Biochemist: An aspartate juts from a loop of this target, right beside a histidine. The protein is a CHC2-type zinc finger domain-containing protein from Betaproteobacteria, possibly just one domain of it, and the binder is a nanobody.

The target reads: MNTARFERSTLPDPVAYFNREGLRLVGRGRWRSVVCPFHDDARPSLRVNVDTGAYKCMACGAKGGDVLAFHRQRHGLSFVQAARDLGAMA

The starting nanobody reads: DVQLVESGGGLVQPGGSLRLSCAASGDTFSRLIMGWYRQAPGKQRELVATIPGGGSGNYADSVKGRFTISRDNAKNTVYLQMNSLRPEDTAVYYCNAIRYDYGGEQLSYWGQGTLVTVSS

With each chain numbered sequentially, that aspartate is Asp40. What surrounds it?

Structural biologist: Every structure and outcome here is a computed prediction, with no experiment behind it. Target Asp40 meets the binder's framework Tyr37 and Trp110, along with CDR3 Ile98 and Ser108. Binder Leu47 and Thr50 rest on target His39, and binder Tyr59 makes a backbone hydrogen bond with target Cys60. CDR3 also reaches the target's Pro37 and the helix carrying Arg74.

Biochemist: What does Tyr100Trp do in CDR3?

Structural biologist: It underperforms in silico. The tyrosine lies against target Pro37 and Arg74 and hydrogen-bonds to the Pro37 backbone. With tryptophan, the prediction finds no reliable placement for the binder, so there are no new contacts to interpret. The starting design remains the incumbent, our best so far.

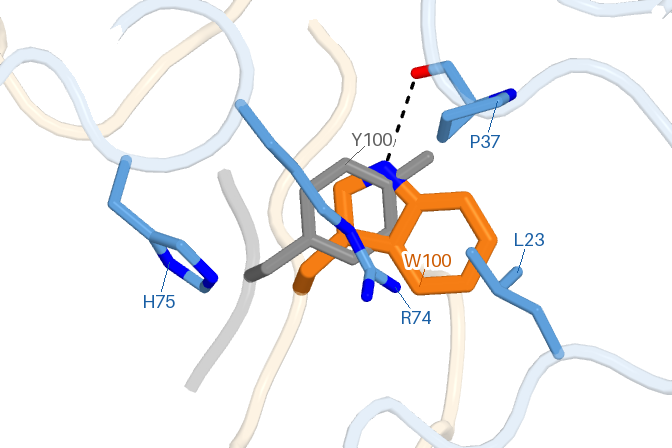
Tyr100Trp near target Pro37 and Arg74, with the old side chain in gray, the new one in orange and target residues in blue. Each close-up shows one of several predicted models, with close polar atoms joined by dashes; the text counts only contacts that most of the models share.

Biochemist: And Gly54Thr, in CDR2?

Structural biologist: That is predicted to bind better, and it becomes the incumbent. Glycine only grazes target Arg72 and Gly76. Threonine hydrogen-bonds to the backbone of Arg72 and Leu77 and nestles against Gly76 and Leu77. A short hydroxyl side chain probably suits the exposed backbone where this helix ends.

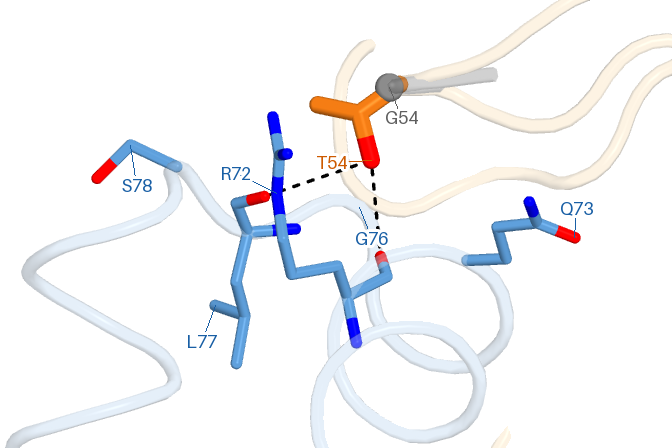
Gly54Thr beside target Arg72, Gly76 and Leu77.

Biochemist: How does Gln106Lys fare in CDR3?

Structural biologist: Computed binding goes up, so the lysine is carried forward. Glutamine hardly reaches target Asp40, whereas lysine forms a salt bridge with it. The longer, positively charged side chain is a natural partner for that carboxylate.

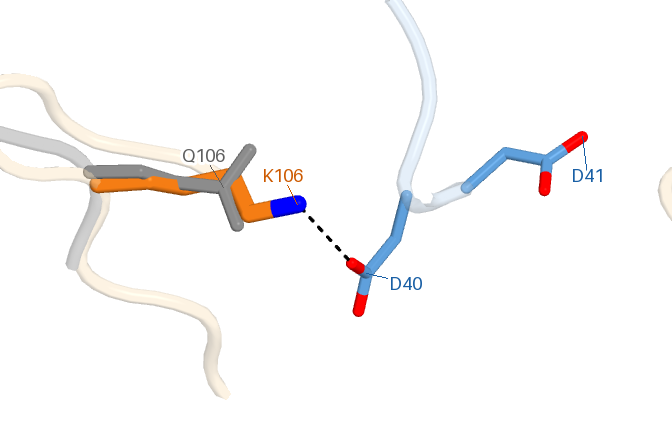
Gln106Lys with target Asp40 and Asp41.

Biochemist: What about Thr50Phe in CDR2?

Structural biologist: It comes out far behind in the prediction and is dropped. Threonine fits against target His39, but with phenylalanine no trustworthy complex emerges. The likely reason is that there is too little room for a ring.

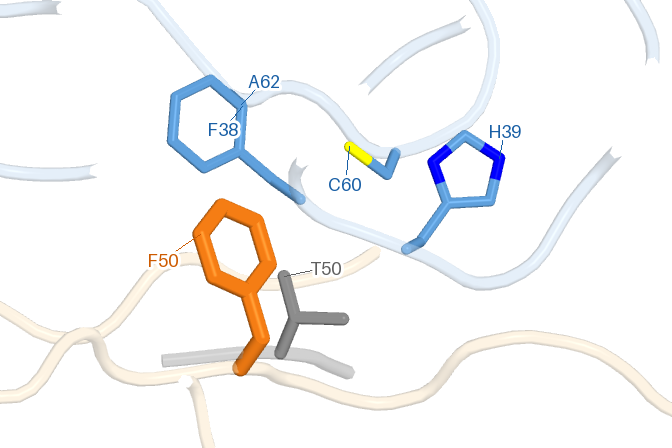
Thr50Phe near target Phe38, His39 and Cys60.

Biochemist: And Thr50Val at the same spot?

Structural biologist: Computed binding is about level, so threonine stays. Valine keeps the contact with target His39 and adds one with Cys60. It has nearly threonine's shape, which suggests that size matters more here than the hydroxyl.

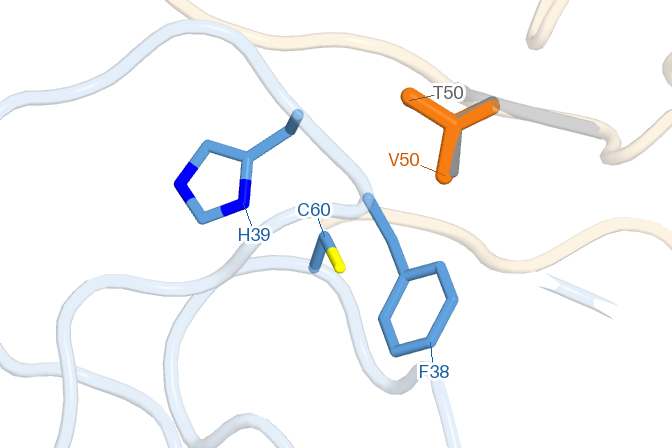
Thr50Val beside target His39 and Cys60.

Biochemist: What happens with Tyr100Phe?

Structural biologist: It roughly ties with the incumbent in silico and isn't adopted. The ring still covers target Pro37 and Arg74, though the hydrogen bond to Pro37 goes. Binder Lys106 trades its salt bridge for bonds to the backbone of target Cys36 and His39. Binder Gly104 gains a bond to Arg74, while Tyr59 loses its bond to Cys60. These shifts may cancel, but the ring seems to matter more than its hydroxyl.

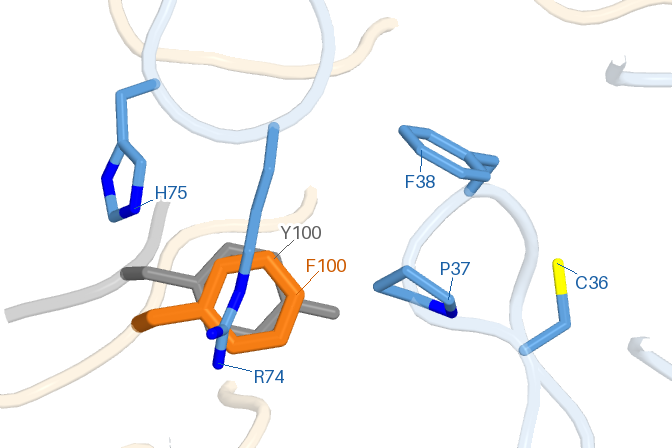
Tyr100Phe with target Pro37, Phe38 and Arg74.

Biochemist: And Tyr100Asp?

Structural biologist: That is predicted to destabilize the complex severely, so tyrosine stays. Aspartate forms a salt bridge with target Arg74 but gives up the packing there and on Pro37. Binder Tyr102 moves onto Arg74 and His75, while Lys106 swaps its salt bridge for a bond to the Cys36 backbone. Binder Thr54 loses its bond to Arg72, and Leu47 leaves His39. An ion pair apparently cannot replace the ring.

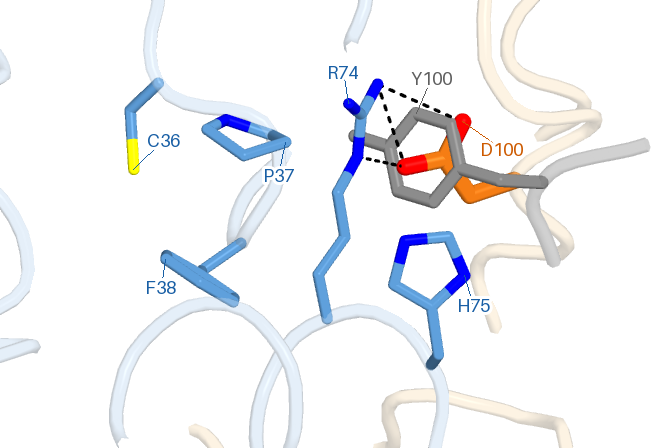
Tyr100Asp near target Pro37, Arg74 and His75.

Biochemist: Where does Lys106Pro land?

Structural biologist: Far behind in the prediction, and we keep lysine. The salt bridge with target Asp40 disappears, and proline finds no lasting contact. Glutamine managed with very little contact here, so proline may also be distorting the CDR3 backbone.

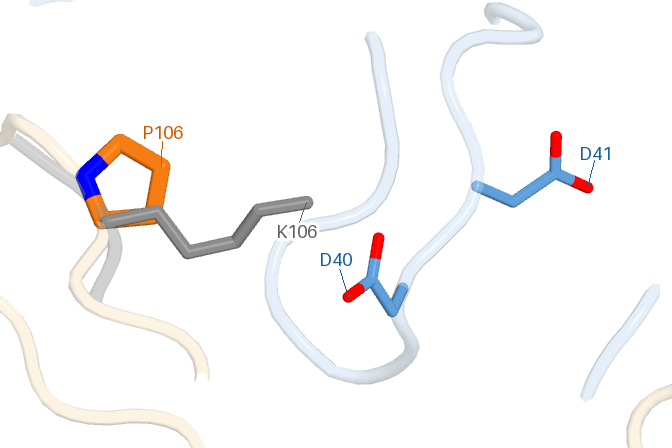
Lys106Pro with target Asp40 and Asp41.

Biochemist: What does Tyr100Trp do on the present incumbent?

Structural biologist: This time it outperforms in silico and is kept. Like tyrosine, tryptophan lies on target Pro37 and Arg74 and hydrogen-bonds to the Pro37 backbone, presumably through its ring NH. Binder Tyr102 also gains packing on target His75 and a hydrogen bond to Asp85. The only sequence differences from the earlier attempt are Thr54 and Lys106, which may steady the binder enough for the larger ring to settle. A substitution's effect can depend on its background.

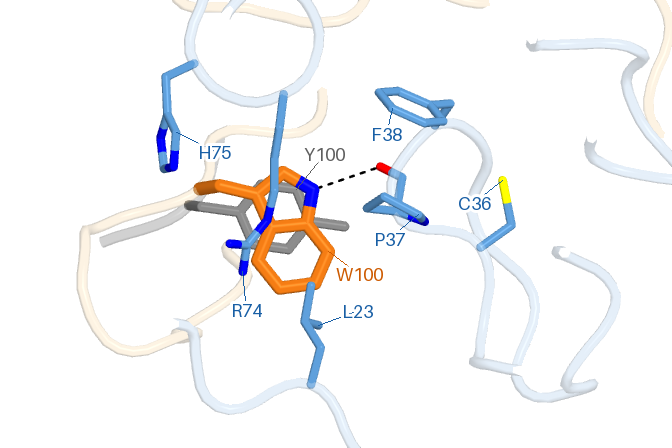
Tyr100Trp with target Leu23, Pro37, Arg74 and His75.

Biochemist: And Glu105Ser, further along CDR3?

Structural biologist: It is predicted to stabilize the complex, so it joins the incumbent. Neither glutamate nor serine touches the target consistently, and the contacts don't explain the gain. Removing a negative charge from a loop that approaches target Asp40 could help, but that is conjecture.

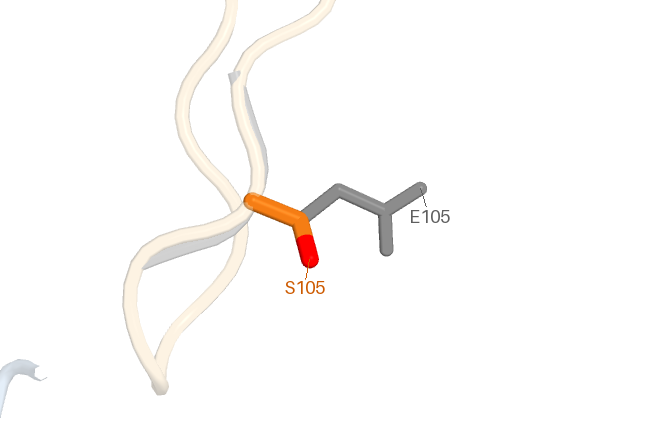
Glu105Ser, with no target residue close enough to be drawn.

Biochemist: How does the step with Thr50Asn turn out?

Structural biologist: Computed binding hardly moves, and threonine remains. In this incumbent, Thr50 hydrogen-bonds to the backbone of target Phe38 as well as touching His39. Asparagine keeps that bond and shifts its packing to Phe38. Compact side chains, polar or not, seem acceptable here.

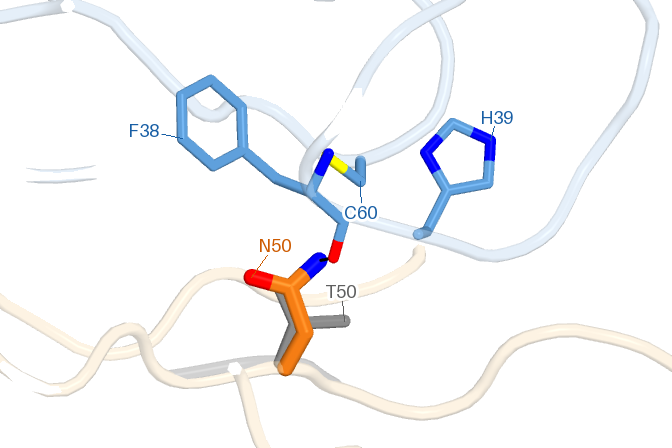
Thr50Asn beside target Phe38 and His39.

Biochemist: What about Pro52Gly in CDR2?

Structural biologist: It is predicted to bind much worse and is discarded. Proline presses against target Gln73, which glycine only brushes. The hydrogen bonds from binder Thr54 to Arg72, Tyr59 to Cys60 and Tyr102 to Asp85 vanish too. Proline's rigidity probably holds CDR2 in a shape that the wider interface relies on.

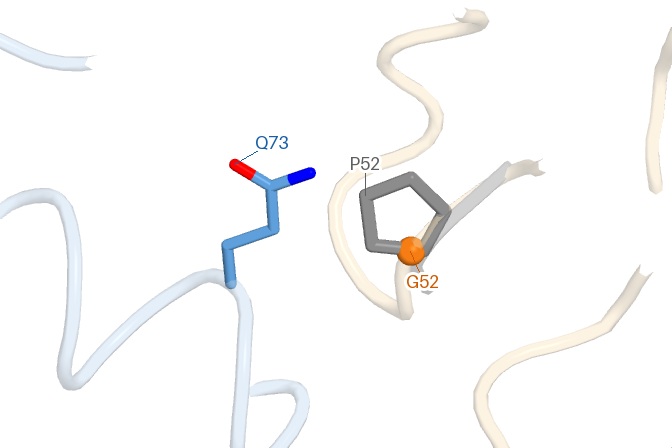
Pro52Gly next to target Gln73.

Biochemist: And Asn58Ala, also in CDR2?

Structural biologist: The prediction calls it about even, so asparagine stays. Alanine sits on target Gly61 and Ala62 just as asparagine does, while binder Thr50 shifts from His39 to Cys60. The amide appears dispensable.

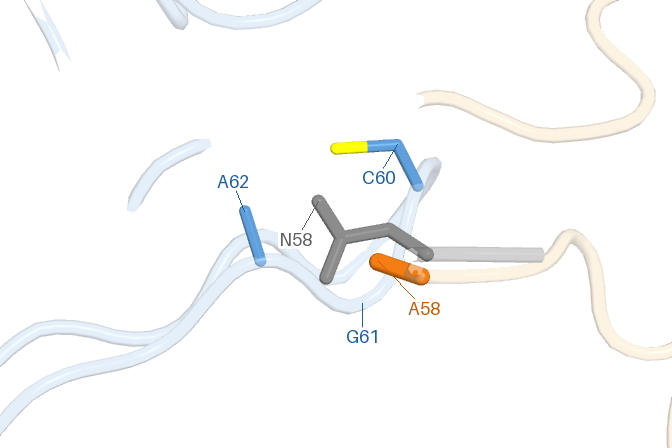
Asn58Ala with target Cys60, Gly61 and Ala62.

Biochemist: Then what of Asn58Ile?

Structural biologist: Computed binding goes down sharply, and the incumbent stands. Isoleucine still touches target Gly61 and Ala62, and binder Thr54 picks up Leu77, but neighboring Tyr59 loses its backbone bond to Cys60. A bulky branched residue may push the two backbones apart. Tyr100Phe lost that bond with no net cost, though, so it is unlikely to be the whole explanation.

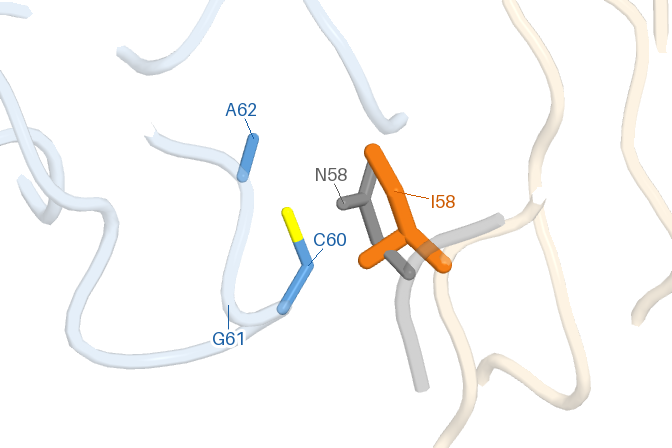
Asn58Ile with target Cys60, Gly61 and Ala62.

Biochemist: How does Tyr102Phe do in CDR3?

Structural biologist: It is predicted to bind about as well, and tyrosine is retained. Both rings lie against target His71 and His75. Phenylalanine gives up the hydrogen bond to Asp85 and gains contact with Leu77, so either that bond is worth little or the new packing offsets it.

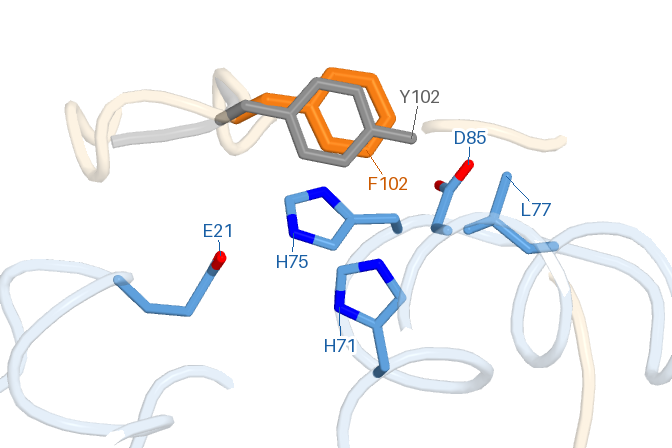
Tyr102Phe among target His71, His75, Leu77 and Asp85.

Biochemist: And Ser30Thr in CDR1?

Structural biologist: There is no real difference in silico, so serine stays. Either residue merely skims target His75 and Gly76, although binder Thr54 gains a bond to the Leu77 backbone. At the rim of the interface, an extra methyl probably has little to do.

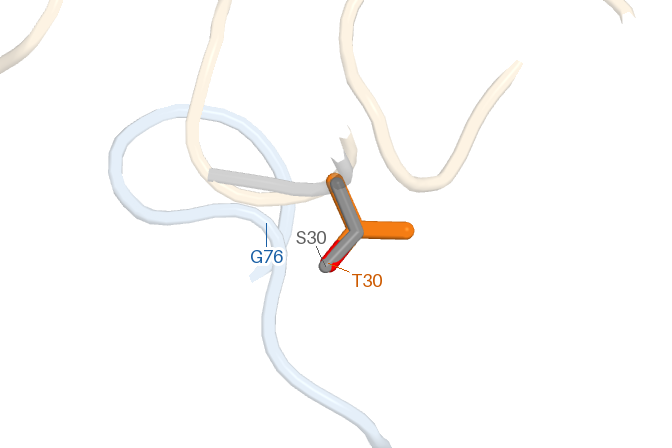
Ser30Thr near target Gly76.

Biochemist: What does Trp100Arg do?

Structural biologist: It underperforms by a wide margin in silico and is set aside. The incumbent's tryptophan spans target Leu23, Pro37 and Arg74 and bonds to the Pro37 backbone. Arginine touches Arg74 and His75 instead, bringing two positive charges close together. Binder Thr54, Gly104 and Lys106 gain hydrogen bonds, but Ile33 leaves Arg74, Tyr102 leaves His75 and Tyr59 loses Cys60. Repulsion may contribute, yet aspartate also fares badly here, which points to the missing aromatic ring.

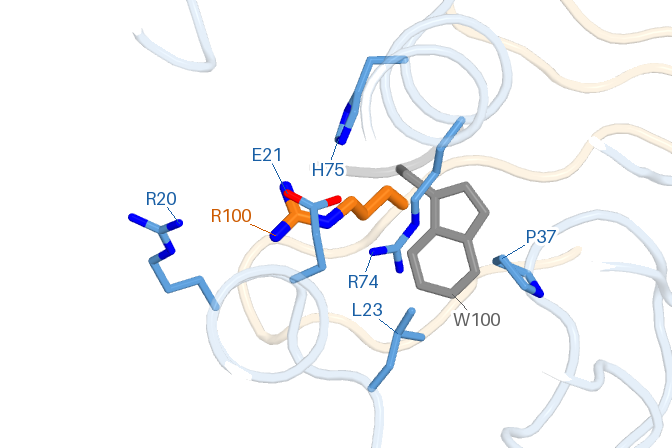
Trp100Arg near target Leu23, Pro37, Arg74 and His75.

Biochemist: And Ile98Ser in CDR3?

Structural biologist: That is predicted to destabilize the complex greatly, so isoleucine stays. It fills the space against target His39 and Asp40, where serine makes no sustained contact. Binder Ser108 also loses its bond to Asp40, Ile33 comes off Arg74, and Asn58 off Gly61. Hydrophobic bulk here seems to support the contacts around it.

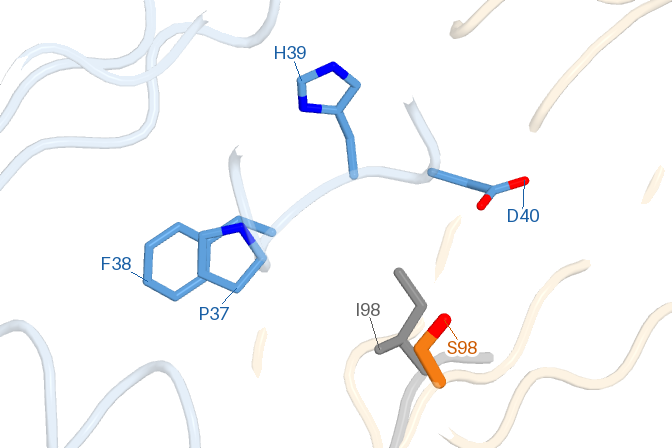
Ile98Ser with target His39 and Asp40.

Biochemist: How about Thr54Leu?

Structural biologist: It comes out behind in the prediction, and threonine is kept. Leucine rests on target Gly76 and Leu77 but cannot make threonine's hydrogen bond to the Arg72 backbone. Since threonine also beats glycine, the hydroxyl looks like the useful part.

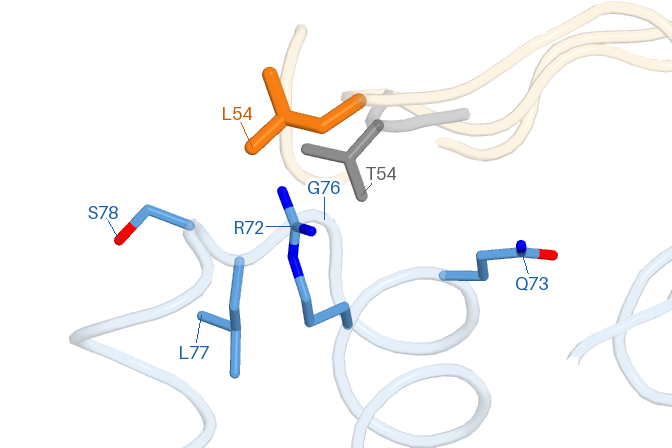
Thr54Leu beside target Arg72, Gly76 and Leu77.

Biochemist: Which design is best overall?

Structural biologist: The one carrying Gly54Thr/Tyr100Trp/Glu105Ser/Gln106Lys. It is predicted to bind far better than the start, with a confidently modelled interface in which binder Arg31 also bonds to the backbone of target His75.

Its sequence is: DVQLVESGGGLVQPGGSLRLSCAASGDTFSRLIMGWYRQAPGKQRELVATIPGTGSGNYADSVKGRFTISRDNAKNTVYLQMNSLRPEDTAVYYCNAIRWDYGGSKLSYWGQGTLVTVSS

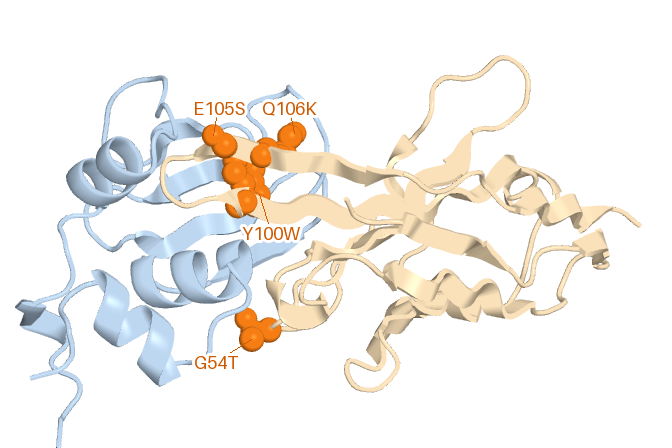
The whole final complex, with the target in pale blue, the binder in pale orange and the side chains that differ from the start as orange spheres.

Biochemist: So what does this target want from a binder?

Structural biologist: At the target's His39 and Asp40 loop, the predictions favor hydrophobic bulk from binder Ile98 and a positive charge from Lys106, alongside the existing Tyr37, Leu47, Ser108 and Trp110. Over target Pro37 and Arg74, they favor an aromatic ring at binder position 100, with tryptophan preferred once Thr54 and Lys106 are present. Near the end of the target's helix, they favor a rigid Pro52 and a small hydrogen-bonding residue at 54. Binder positions 50 and 58 accept compact side chains, 102 takes tyrosine or phenylalanine, and serine is preferred to glutamate at 105 for reasons that remain unclear.

The predictions argue against a large ring at 50, glycine at 52, leucine at 54, isoleucine at 58, serine at 98 and proline at 106. They also disfavor replacing the ring at 100 with either charge, even one that pairs with target Arg74.